# Designing a minibinder against a nuclear transport factor 2 family protein

The binder covers a surface where a target strand runs beside a helix, with exposed backbone groups and hydrophobic side chains bordered by charged ones. The target is a nuclear transport factor 2 family protein from Propionibacteriales, and the binder is a 63-residue miniprotein. Every structure and binding effect described here is computed, and none is measured.

Target sequence: MSTAPRLAPVKSRPAPRTPDALGAELVDRLHARDVDGLVALYEPSAVLELPDGSVATGHDEIRAFYERTLSRHAAVRAGVQRRPLVQGDLALTTTVLPRSAGAGGATCEVARRQPDGTWRWIIDRPSVR

Starting binder sequence: SDYYSADEQNELLKEVYPEEADKIESYFNRLKKEYPDLSDEELFAAMAKKFGISMGGVRFLNQ

The predicted pose of the binder on its target:
């Protein structure tokens, strides 16, 4: 289901309406190899920590990271999200990753509610020991 | 890679939601018994739906 049918035209971009939906959309959009859709999960000035410890700032640098990552045919493994911690228009989202995917660990992201009620990430640290 | 098994996912669910671990284990075993042909992805989707849990995050195995 998540493979051959998703090679068809890009699906309409569903706006994530809960903060934990961002992580689920990340997984789906990675499987679809949808770079525009991946970038859209972030605010235009968001920051993303990369595997080498450097930081991608803003959509152009985040796009470059995902383009490189997808060009290497990286395998994708999803984890299980903790229930988000929400305060006002901010949410802390965390996904616990399987130990079989390397050292294990968790993600840590800050999401912000947009004026239309959808959510986007503003800070993304994908690997917290 | 395809090494993210339903058993690994079930253990991860119980780790993340320890208060519901008995219910998670019971429902997981019931699904496997009642629907032995479910793929790992289908089984996880059913578990996530039952317990109101989202997937998220990724590990890039080629990094």
């Amino acid at each position: 289901m998540s493979t051959a049918p998703r090679l068809a035209p890009v699906k309409s971009r569903p706006a994530p309406r809960t903060p934990d939906a961002l992580g689920a959309e990340l997984v789906d959009r990675l499987h679809a190899r949808d770079v525009d859709g991946l970038v859209a999960l972030y605010e235009p000035s968001a920051v993303l920590e990369l595997p080498d410890g450097s930081v991608a700032t803003g959509h152009d640098e985040i796009r470059a990271f995902y383009e490189r990552t997808l060009s290497r045919h990286a395998a994708v493994r999803a984890g299980v999200q903790r229930r988000p911690l929400v305060q006002g228009d901010l949410a802390l989202t965390t996904t616990v990753l399987p130990r079989s995917a390397g050292a294990g660990g968790a993600t840590c992201e800050v999401a912000r509610r947009q004026p239309d009620g959808t959510w986007r990430w503003i800070i993304d640290r994908p690997s917290v020991r | 890679s395809d090494y993210y098994s339903a058993d690994e996912q079930n253990e991860l669910l119980k780790e993340v939601y320890p208060e519901e671990a008995d219910k998670i284990e019971s429902y997981f075993n019931r699904l496997k018994k009642e629907y032995p042909d479910l793929s790992d992805e289908e089984l996880f989707a059913a578990m996530a739906k039952k317990f109101g849990i989202s997937m998220g995050g990724v590990r890039f195995l080629n990094q």

Each round makes substitutions in the template, meaning the best binder so far, and compares the variant with it.

## Round 1: Asn62→Asp

Binder loop residue Asn62 only grazes target Arg72, Ala74 and Ala75. Does the Asn62→Asp variant still hold onto the target as well as before?

Prediction: Yes, about as well. Asp62 makes no lasting contact, which suggests that its charge sits too far out to matter. The starting design remains the template.

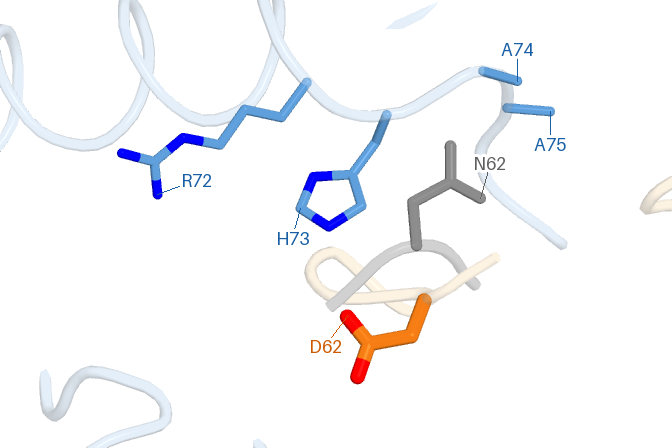
Asn62→Asp, with the old side chain in gray, the new one in orange and target Arg72 through Ala75 in blue. Throughout, dashed lines are the polar contacts of just the one model drawn; the description keeps to bonds found in a majority of the models.

## Round 2: Ala48→Met + Asn62→Asp

Ala48, in the binder's third helix, has no stable target contact, while Asn62 skims target Arg72, Ala74 and Ala75. What happens to binding when both change?

Prediction: It likely goes up, and both substitutions enter the template. Met48 has no stable contact either, Asp62 brushes target Ala75, and binder Ser54 stops packing against target Gln81. Since Asp62 alone made little difference, methionine probably supplies the gain, though the contacts do not explain how.

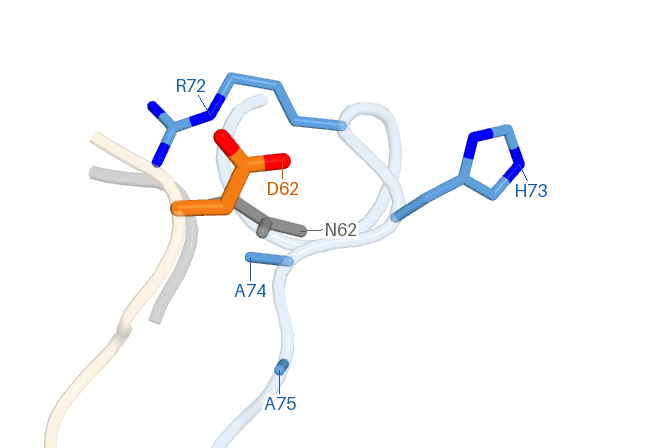
Asn62→Asp beside target Arg72, His73, Ala74 and Ala75.

## Round 3: Leu12→Ile + Val16→Leu

In the binder's first helix, Leu12 rests against target Gly79, Val80, Val96 and Pro98, and Val16 against target Val80, Arg82 and Val96. Can this variant out-bind the template?

Prediction: No, it falls short, and its placement on the target is uncertain. Both side chains remain hydrophobic, so this patch may be sensitive to their branching or length.

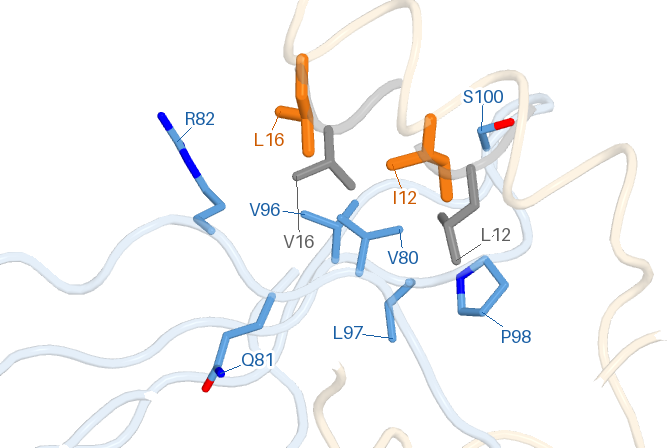
Leu12→Ile + Val16→Leu near target Val80, Arg82, Val96 and Pro98.

## Round 4: Phe51→Asp + Arg59→Val

The backbone of Phe51, in the binder's third helix, hydrogen-bonds to target Arg83. Binder strand residue Arg59 bonds to the backbones of target Arg77 and Gly104 and touches target Leu97. Does this variant hold on as well as before?

Prediction: No, it holds on far less well, with no reliable bound arrangement. Putting charge in place of a ring may disturb the helix, and valine cannot make arginine's side-chain bond. Either could be responsible.

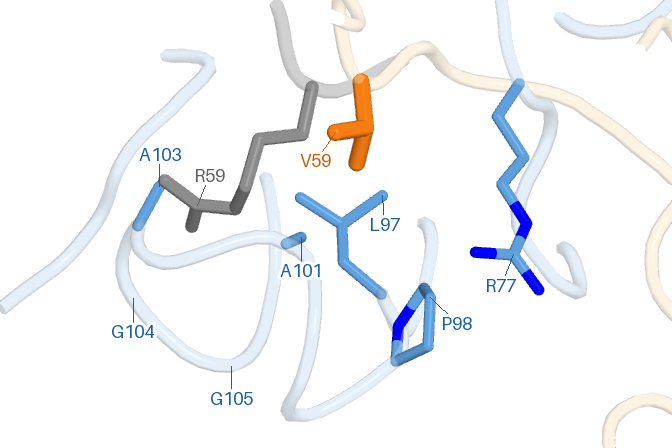
Arg59→Val near target Arg77, Leu97 and Gly104.

## Round 5: Phe51→Gln

Binder Phe51 reaches the target's Arg83 through its backbone alone. What happens to binding in the Phe51→Gln variant?

Prediction: It likely drops sharply, and the binder cannot be placed with confidence. Glutamine could make the same backbone bond, so the ring probably matters for another reason, perhaps supporting the binder's own core.

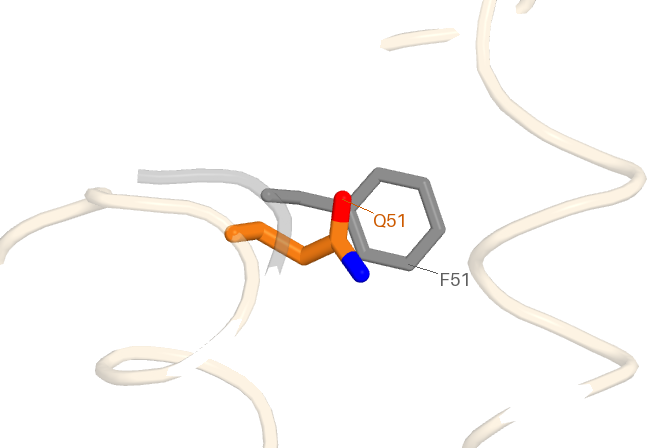
Phe51→Gln, with no target residue near enough to draw.

## Round 6: Leu13→Ile + Asp62→Val

Leu13, in the binder's first helix, lies against target Val80, and binder Asp62 brushes target Ala75. Can this variant out-bind the template?

Prediction: No, it falls short. Ile13 hardly reaches target Val80, and Val62 makes no lasting contact. Looser hydrophobic packing at position 13 is a plausible cause, although the two substitutions cannot be separated.

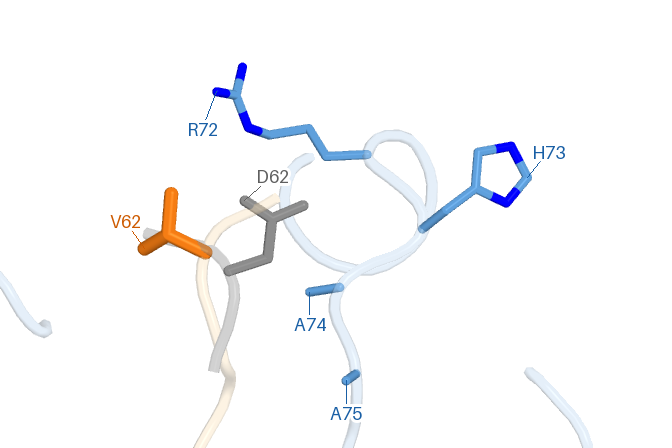
Asp62→Val beside target Arg72 through Ala75.

## Round 7: Gly56→Asn

Gly56, in the binder's strand, pairs backbone to backbone with target Gly79. Does the Gly56→Asn variant still hold onto the target as well?

Prediction: No, its hold is much weaker, and no dependable pose emerges. The close approach of the two backbones probably relies on glycine's lack of a side chain or its unusual flexibility.

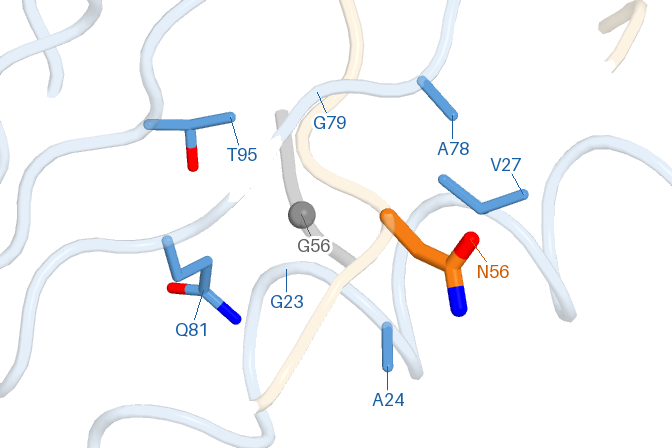
Gly56→Asn among target Gly23, Ala24, Val27, Gly79 and Gln81.

## Round 8: Leu12→Glu + Phe60→Met

Binder Leu12 covers target Gly79, Val80, Val96 and Pro98. Phe60, in the loop after the binder's strand, meets target Leu30, Thr69, Ala74 and Val76. What happens to binding in this variant?

Prediction: It likely goes down, leaving the new contacts uncertain. Glutamate would bring charge to an oily patch, and methionine replaces a rigid ring with a flexible chain. Either may hurt.

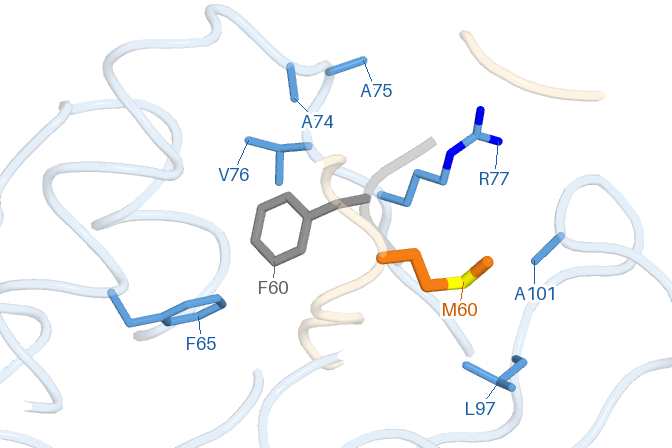
Phe60→Met near target Phe65, Ala74, Ala75 and Val76.

## Round 9: Tyr3→Glu + Gly57→Ile

The backbone of binder loop residue Tyr3 hydrogen-bonds to target Arg77, and that of binder strand residue Gly57 to target Gly79 and Thr95. Can this variant out-bind the template?

Prediction: No, it falls far short and lacks a trustworthy pose. A bulky, branched isoleucine may crowd the strand pairing, though the glutamate could also contribute.

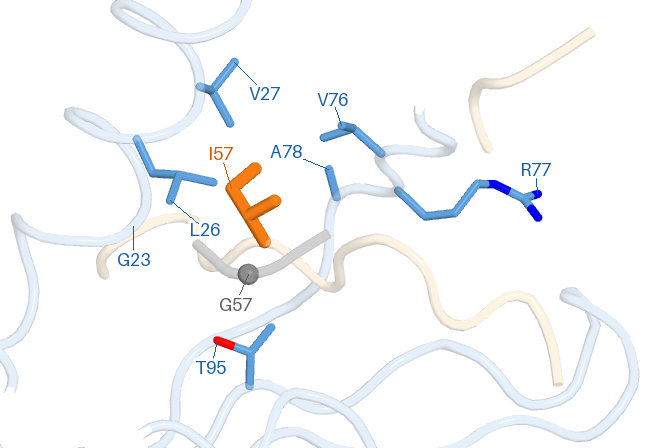
Gly57→Ile among target Leu26, Val27, Ala78 and Thr95.

## Round 10: Tyr3→Glu + Ser54→Pro

Binder Tyr3 bonds through its backbone to target Arg77. Ser54, just before the binder's strand, hydrogen-bonds to target Asp20 and pairs with the backbone of target Gln81. Does this variant hold on as well as before?

Prediction: No, it holds on less well. Glu3 only grazes target Arg77. Pro54 keeps the backbone pairing and lies against target Asp20 and Gln81, but has no hydrogen-bond donor for the aspartate. Either lost bond could account for the decline.

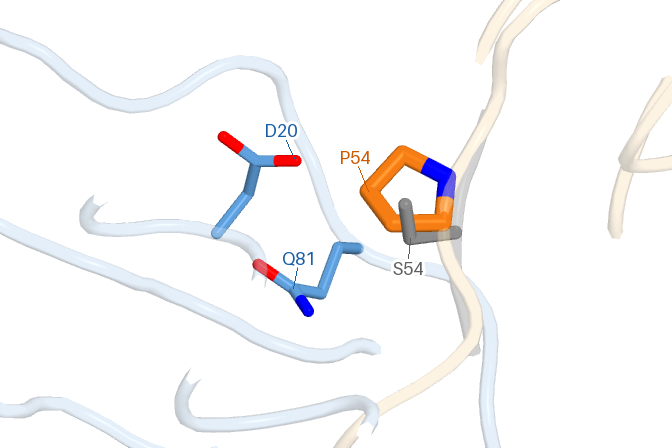
Ser54→Pro beside target Asp20 and Gln81.

## Round 11: Gly57→Ala

Binder Gly57 uses its backbone to hydrogen-bond with target Gly79 and Thr95. What happens to binding in the Gly57→Ala variant?

Prediction: It likely goes up, and Ala57 joins the template. The binder shifts, and Ala57 exchanges those bonds for glancing contacts with target residues including Leu26, Val27 and Thr95. Binder Tyr4 and Leu12 gain packing against target Leu97, and binder Glu8 against target Pro98, while binder Val16, Met55 and Val58 lose some. The benefit may come from this reseating more than from the methyl group's own contacts.

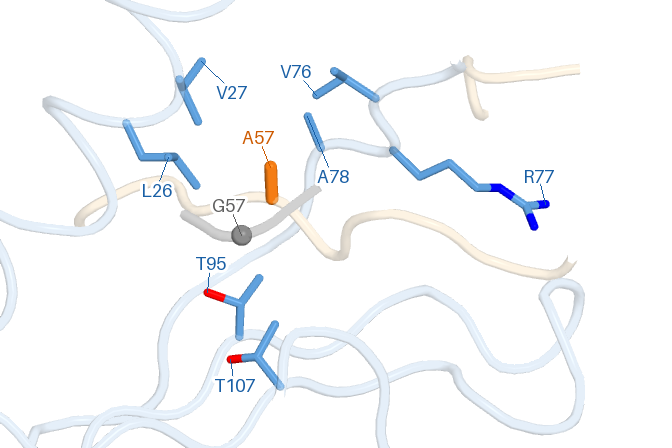
Gly57→Ala among target Leu26, Val27, Val76, Thr95 and Thr107.

## Round 12: Glu15→Ile + Ala57→Arg

Glu15, in the binder's first helix, forms a salt bridge with target Arg99. Binder Ala57 lightly touches target Leu26, Thr95 and nearby residues. Can this variant out-bind the template?

Prediction: No, it falls short. In a shifted pose, Arg57 forms salt bridges with target Glu109 and Asp124 and packs against target residues including Leu26 and Pro126. Ile15 gives up its bridge and only skims target Val96. That loss, or the cost of fitting arginine in, may outweigh the new interactions.

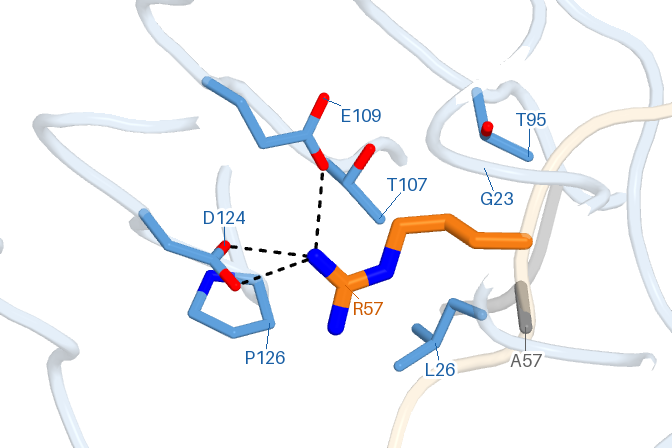
Ala57→Arg with target Leu26, Thr95, Glu109, Asp124 and Pro126.

## Round 13: Gly56→Ile + Phe60→Val

Binder Gly56 pairs with target Gly79, and binder Phe60 now nestles against target Pro51, Phe65, Thr69 and Pro126. Does this variant still hold onto the target as well?

Prediction: No, it holds on far less well, and its position is unresolved. Crowding at binder position 56 would fit round 7, but valine may also leave the ring's space unfilled.

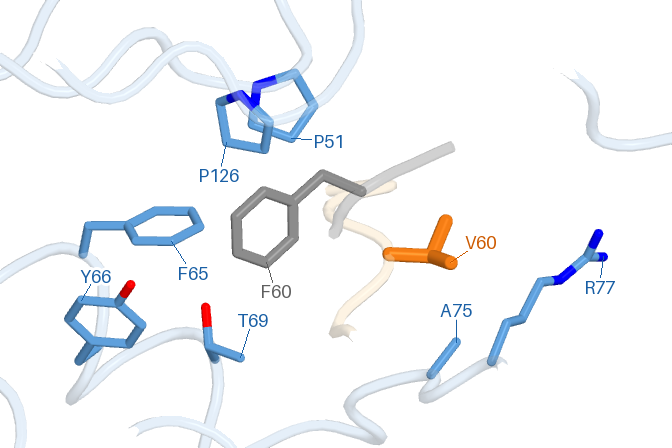
Phe60→Val near target Pro51, Phe65, Thr69 and Pro126.

## Round 14: Tyr17→Phe + Ser54→Glu

Binder loop residue Tyr17 hydrogen-bonds to the backbone of target Gln81 and leans on target Arg83. Binder Ser54 bonds with target Asp20 and Gln81. What happens to binding in this variant?

Prediction: It likely falls steeply, with no reliable pose. Phenylalanine lacks tyrosine's hydroxyl, and glutamate would put negative charge beside target Asp20, so both are plausible causes.

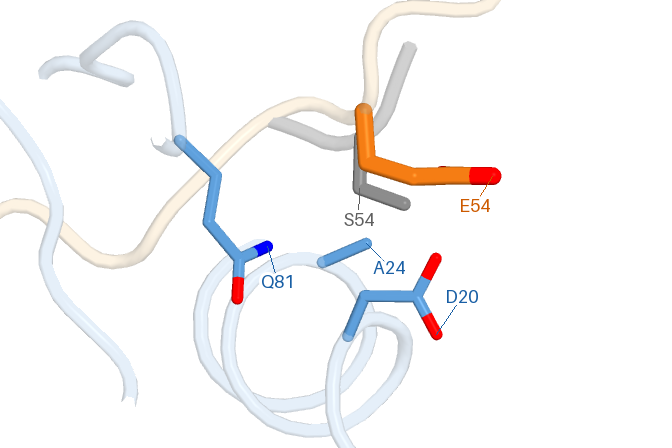
Ser54→Glu beside target Asp20, Ala24 and Gln81.

## Round 15: Ser54→Pro

Binder Ser54 sits against target Asp20 and Gln81 and hydrogen-bonds to both. Can the Ser54→Pro variant out-bind the current template?

Prediction: No, it falls far short. Pro54 preserves the packing and the backbone bond to target Gln81, but loses the bond to target Asp20, and some packing elsewhere rearranges. Because this substitution stands alone, it suggests that serine's bond to the aspartate matters, although proline's stiffness may also play a part.

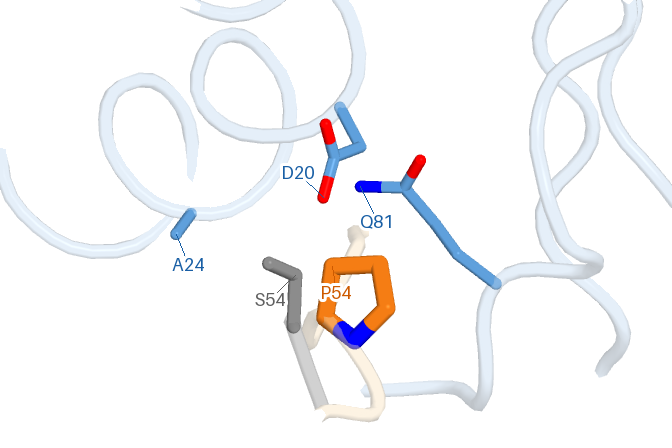
Ser54→Pro with target Asp20, Ala24 and Gln81.

## Round 16: Ser1→Met + Tyr4→Phe

At the binder's N-terminus, Ser1 grazes target Arg77. Binder Tyr4 hydrogen-bonds to that arginine and packs against it and target Leu97, Pro98 and Ala101. Does this variant hold on as well as before?

Prediction: Yes, and even better, so both substitutions enter the template. Met1 settles against target Val27, Leu30, Val76 and Ala78, while Phe4 keeps the ring's packing without the hydrogen bond. Binder Asp2 gains a backbone pairing with target Val76, and binder Tyr3 packs and hydrogen-bonds with target His31. Anchoring the terminus on a hydrophobic patch probably helps, but neither substitution is tested alone.

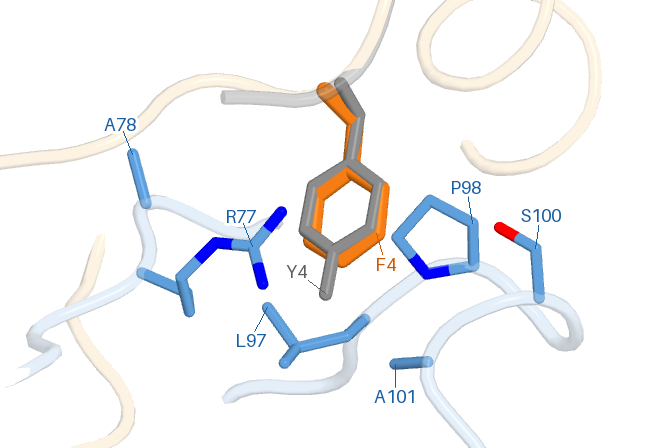
Tyr4→Phe near target Arg77, Leu97, Pro98 and Ala101.

## Round 17: Gly56→Lys

Binder Gly56 shares a backbone hydrogen bond with target Gly79. What happens to binding in the Gly56→Lys variant?

Prediction: It likely drops a long way, and no convincing complex emerges. Together with the asparagine and isoleucine variants, this suggests a limit of space or backbone geometry, whatever the side chain's chemistry.

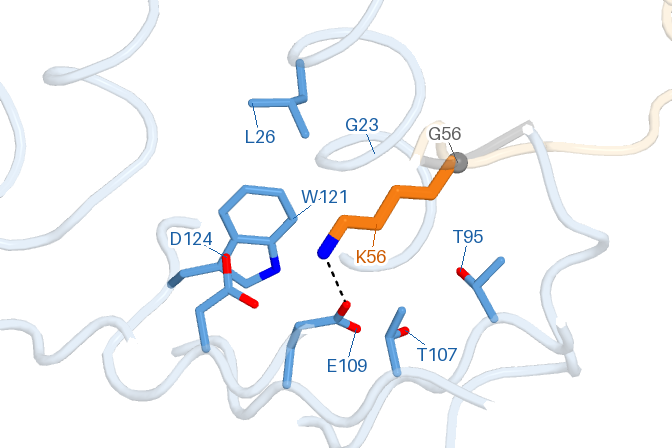
Gly56→Lys among target Leu26, Thr95, Glu109, Trp121 and Asp124.

## Round 18: Phe4→Tyr + Val58→Ser

Binder Phe4 contacts target Arg77, Leu97, Pro98 and Ala101. Val58, in the binder's strand, pairs with the backbone of target Arg77 and fits among target Leu97, Ala106, Thr107 and Ser127. Can this variant out-bind the template?

Prediction: No, it trails by a wide margin. Tyr4 packs only against target Pro98, Ser58 keeps just the backbone bond and target Leu97, and binder Met1 loses target Leu30, Val76 and Ala78. Serine is probably too small and polar for its site, although the restored tyrosine may share the blame.

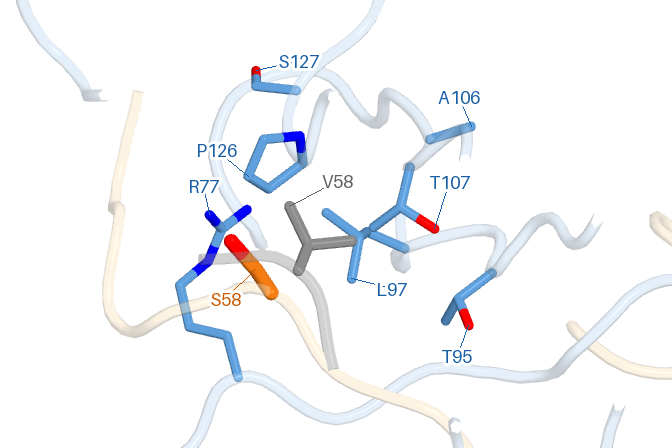
Val58→Ser among target Arg77, Leu97, Ala106, Thr107 and Ser127.

## Round 19: Glu19→Leu + Val58→Ile

Binder loop residue Glu19 forms a salt bridge with target Arg83. Binder Val58 pairs with target Arg77 and touches target Leu97, Ala106, Thr107 and Ser127. Does this variant still hold on as well?

Prediction: No, it holds on much less well. Leu19 has no lasting contact. Ile58 keeps the pairing but trades target Thr107 and Ser127 for Thr95 and Val96, while the binder's N-terminus loses contacts with target Leu30 and His31. The missing salt bridge, the extra bulk or both may be responsible.

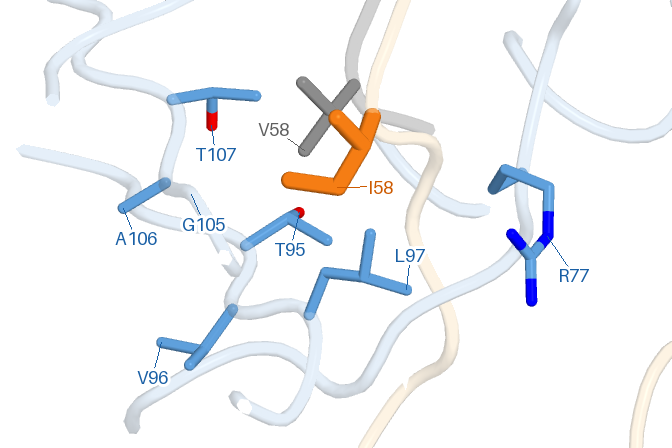
Val58→Ile among target Arg77, Thr95, Val96, Leu97 and Ala106.

## The resulting design: Ser1→Met + Tyr4→Phe + Ala48→Met + Gly57→Ala + Asn62→Asp

The round 16 variant is the best overall. It is predicted to bind far better than the starting design, and its interface is modelled with confidence.

Final binder sequence: MDYFSADEQNELLKEVYPEEADKIESYFNRLKKEYPDLSDEELFAAMMKKFGISMGAVRFLDQ

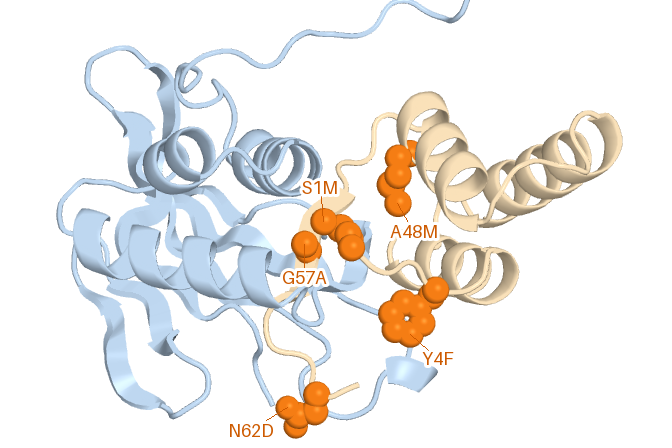
The whole final complex, with the target in pale blue, the binder in pale orange and the side chains that differ from the start as orange spheres.

## What does this target want from a binder?

The predictions favor a short binder strand and adjoining loop that pair backbone to backbone with target Arg77, Gly79 and Gln81. Along this stretch of the binder, they prefer serine at 54 to bond with target Asp20, glycine at 56, a small alanine at 57 and valine at 58. In the final model, binder Arg59 forms salt bridges with target Glu109 and Asp124, and binder Phe60 lays its ring against target Pro51, Phe65 and Pro126.

They also favor well-fitted hydrophobic side chains around that strand. Binder Met1 covers target Val27 and Leu30, binder Phe4 covers target Leu97 and Pro98, and binder Leu12, Leu13, Val16, Phe44 and Met48 gather around target Val80. Binder Tyr17 bonds to target Gln81, and the acidic binder residues Glu15 and Glu19 meet target Arg99 and Arg83, respectively.

The clearest predicted liabilities in the binder are a sizeable side chain at 56, proline at 54 and a polar replacement for Phe51. Paired substitutions suggest, less firmly, avoiding bulk at 57, resizing 58, removing the ring at 60, reshaping the first helix's hydrophobic face or giving up the salt bridges.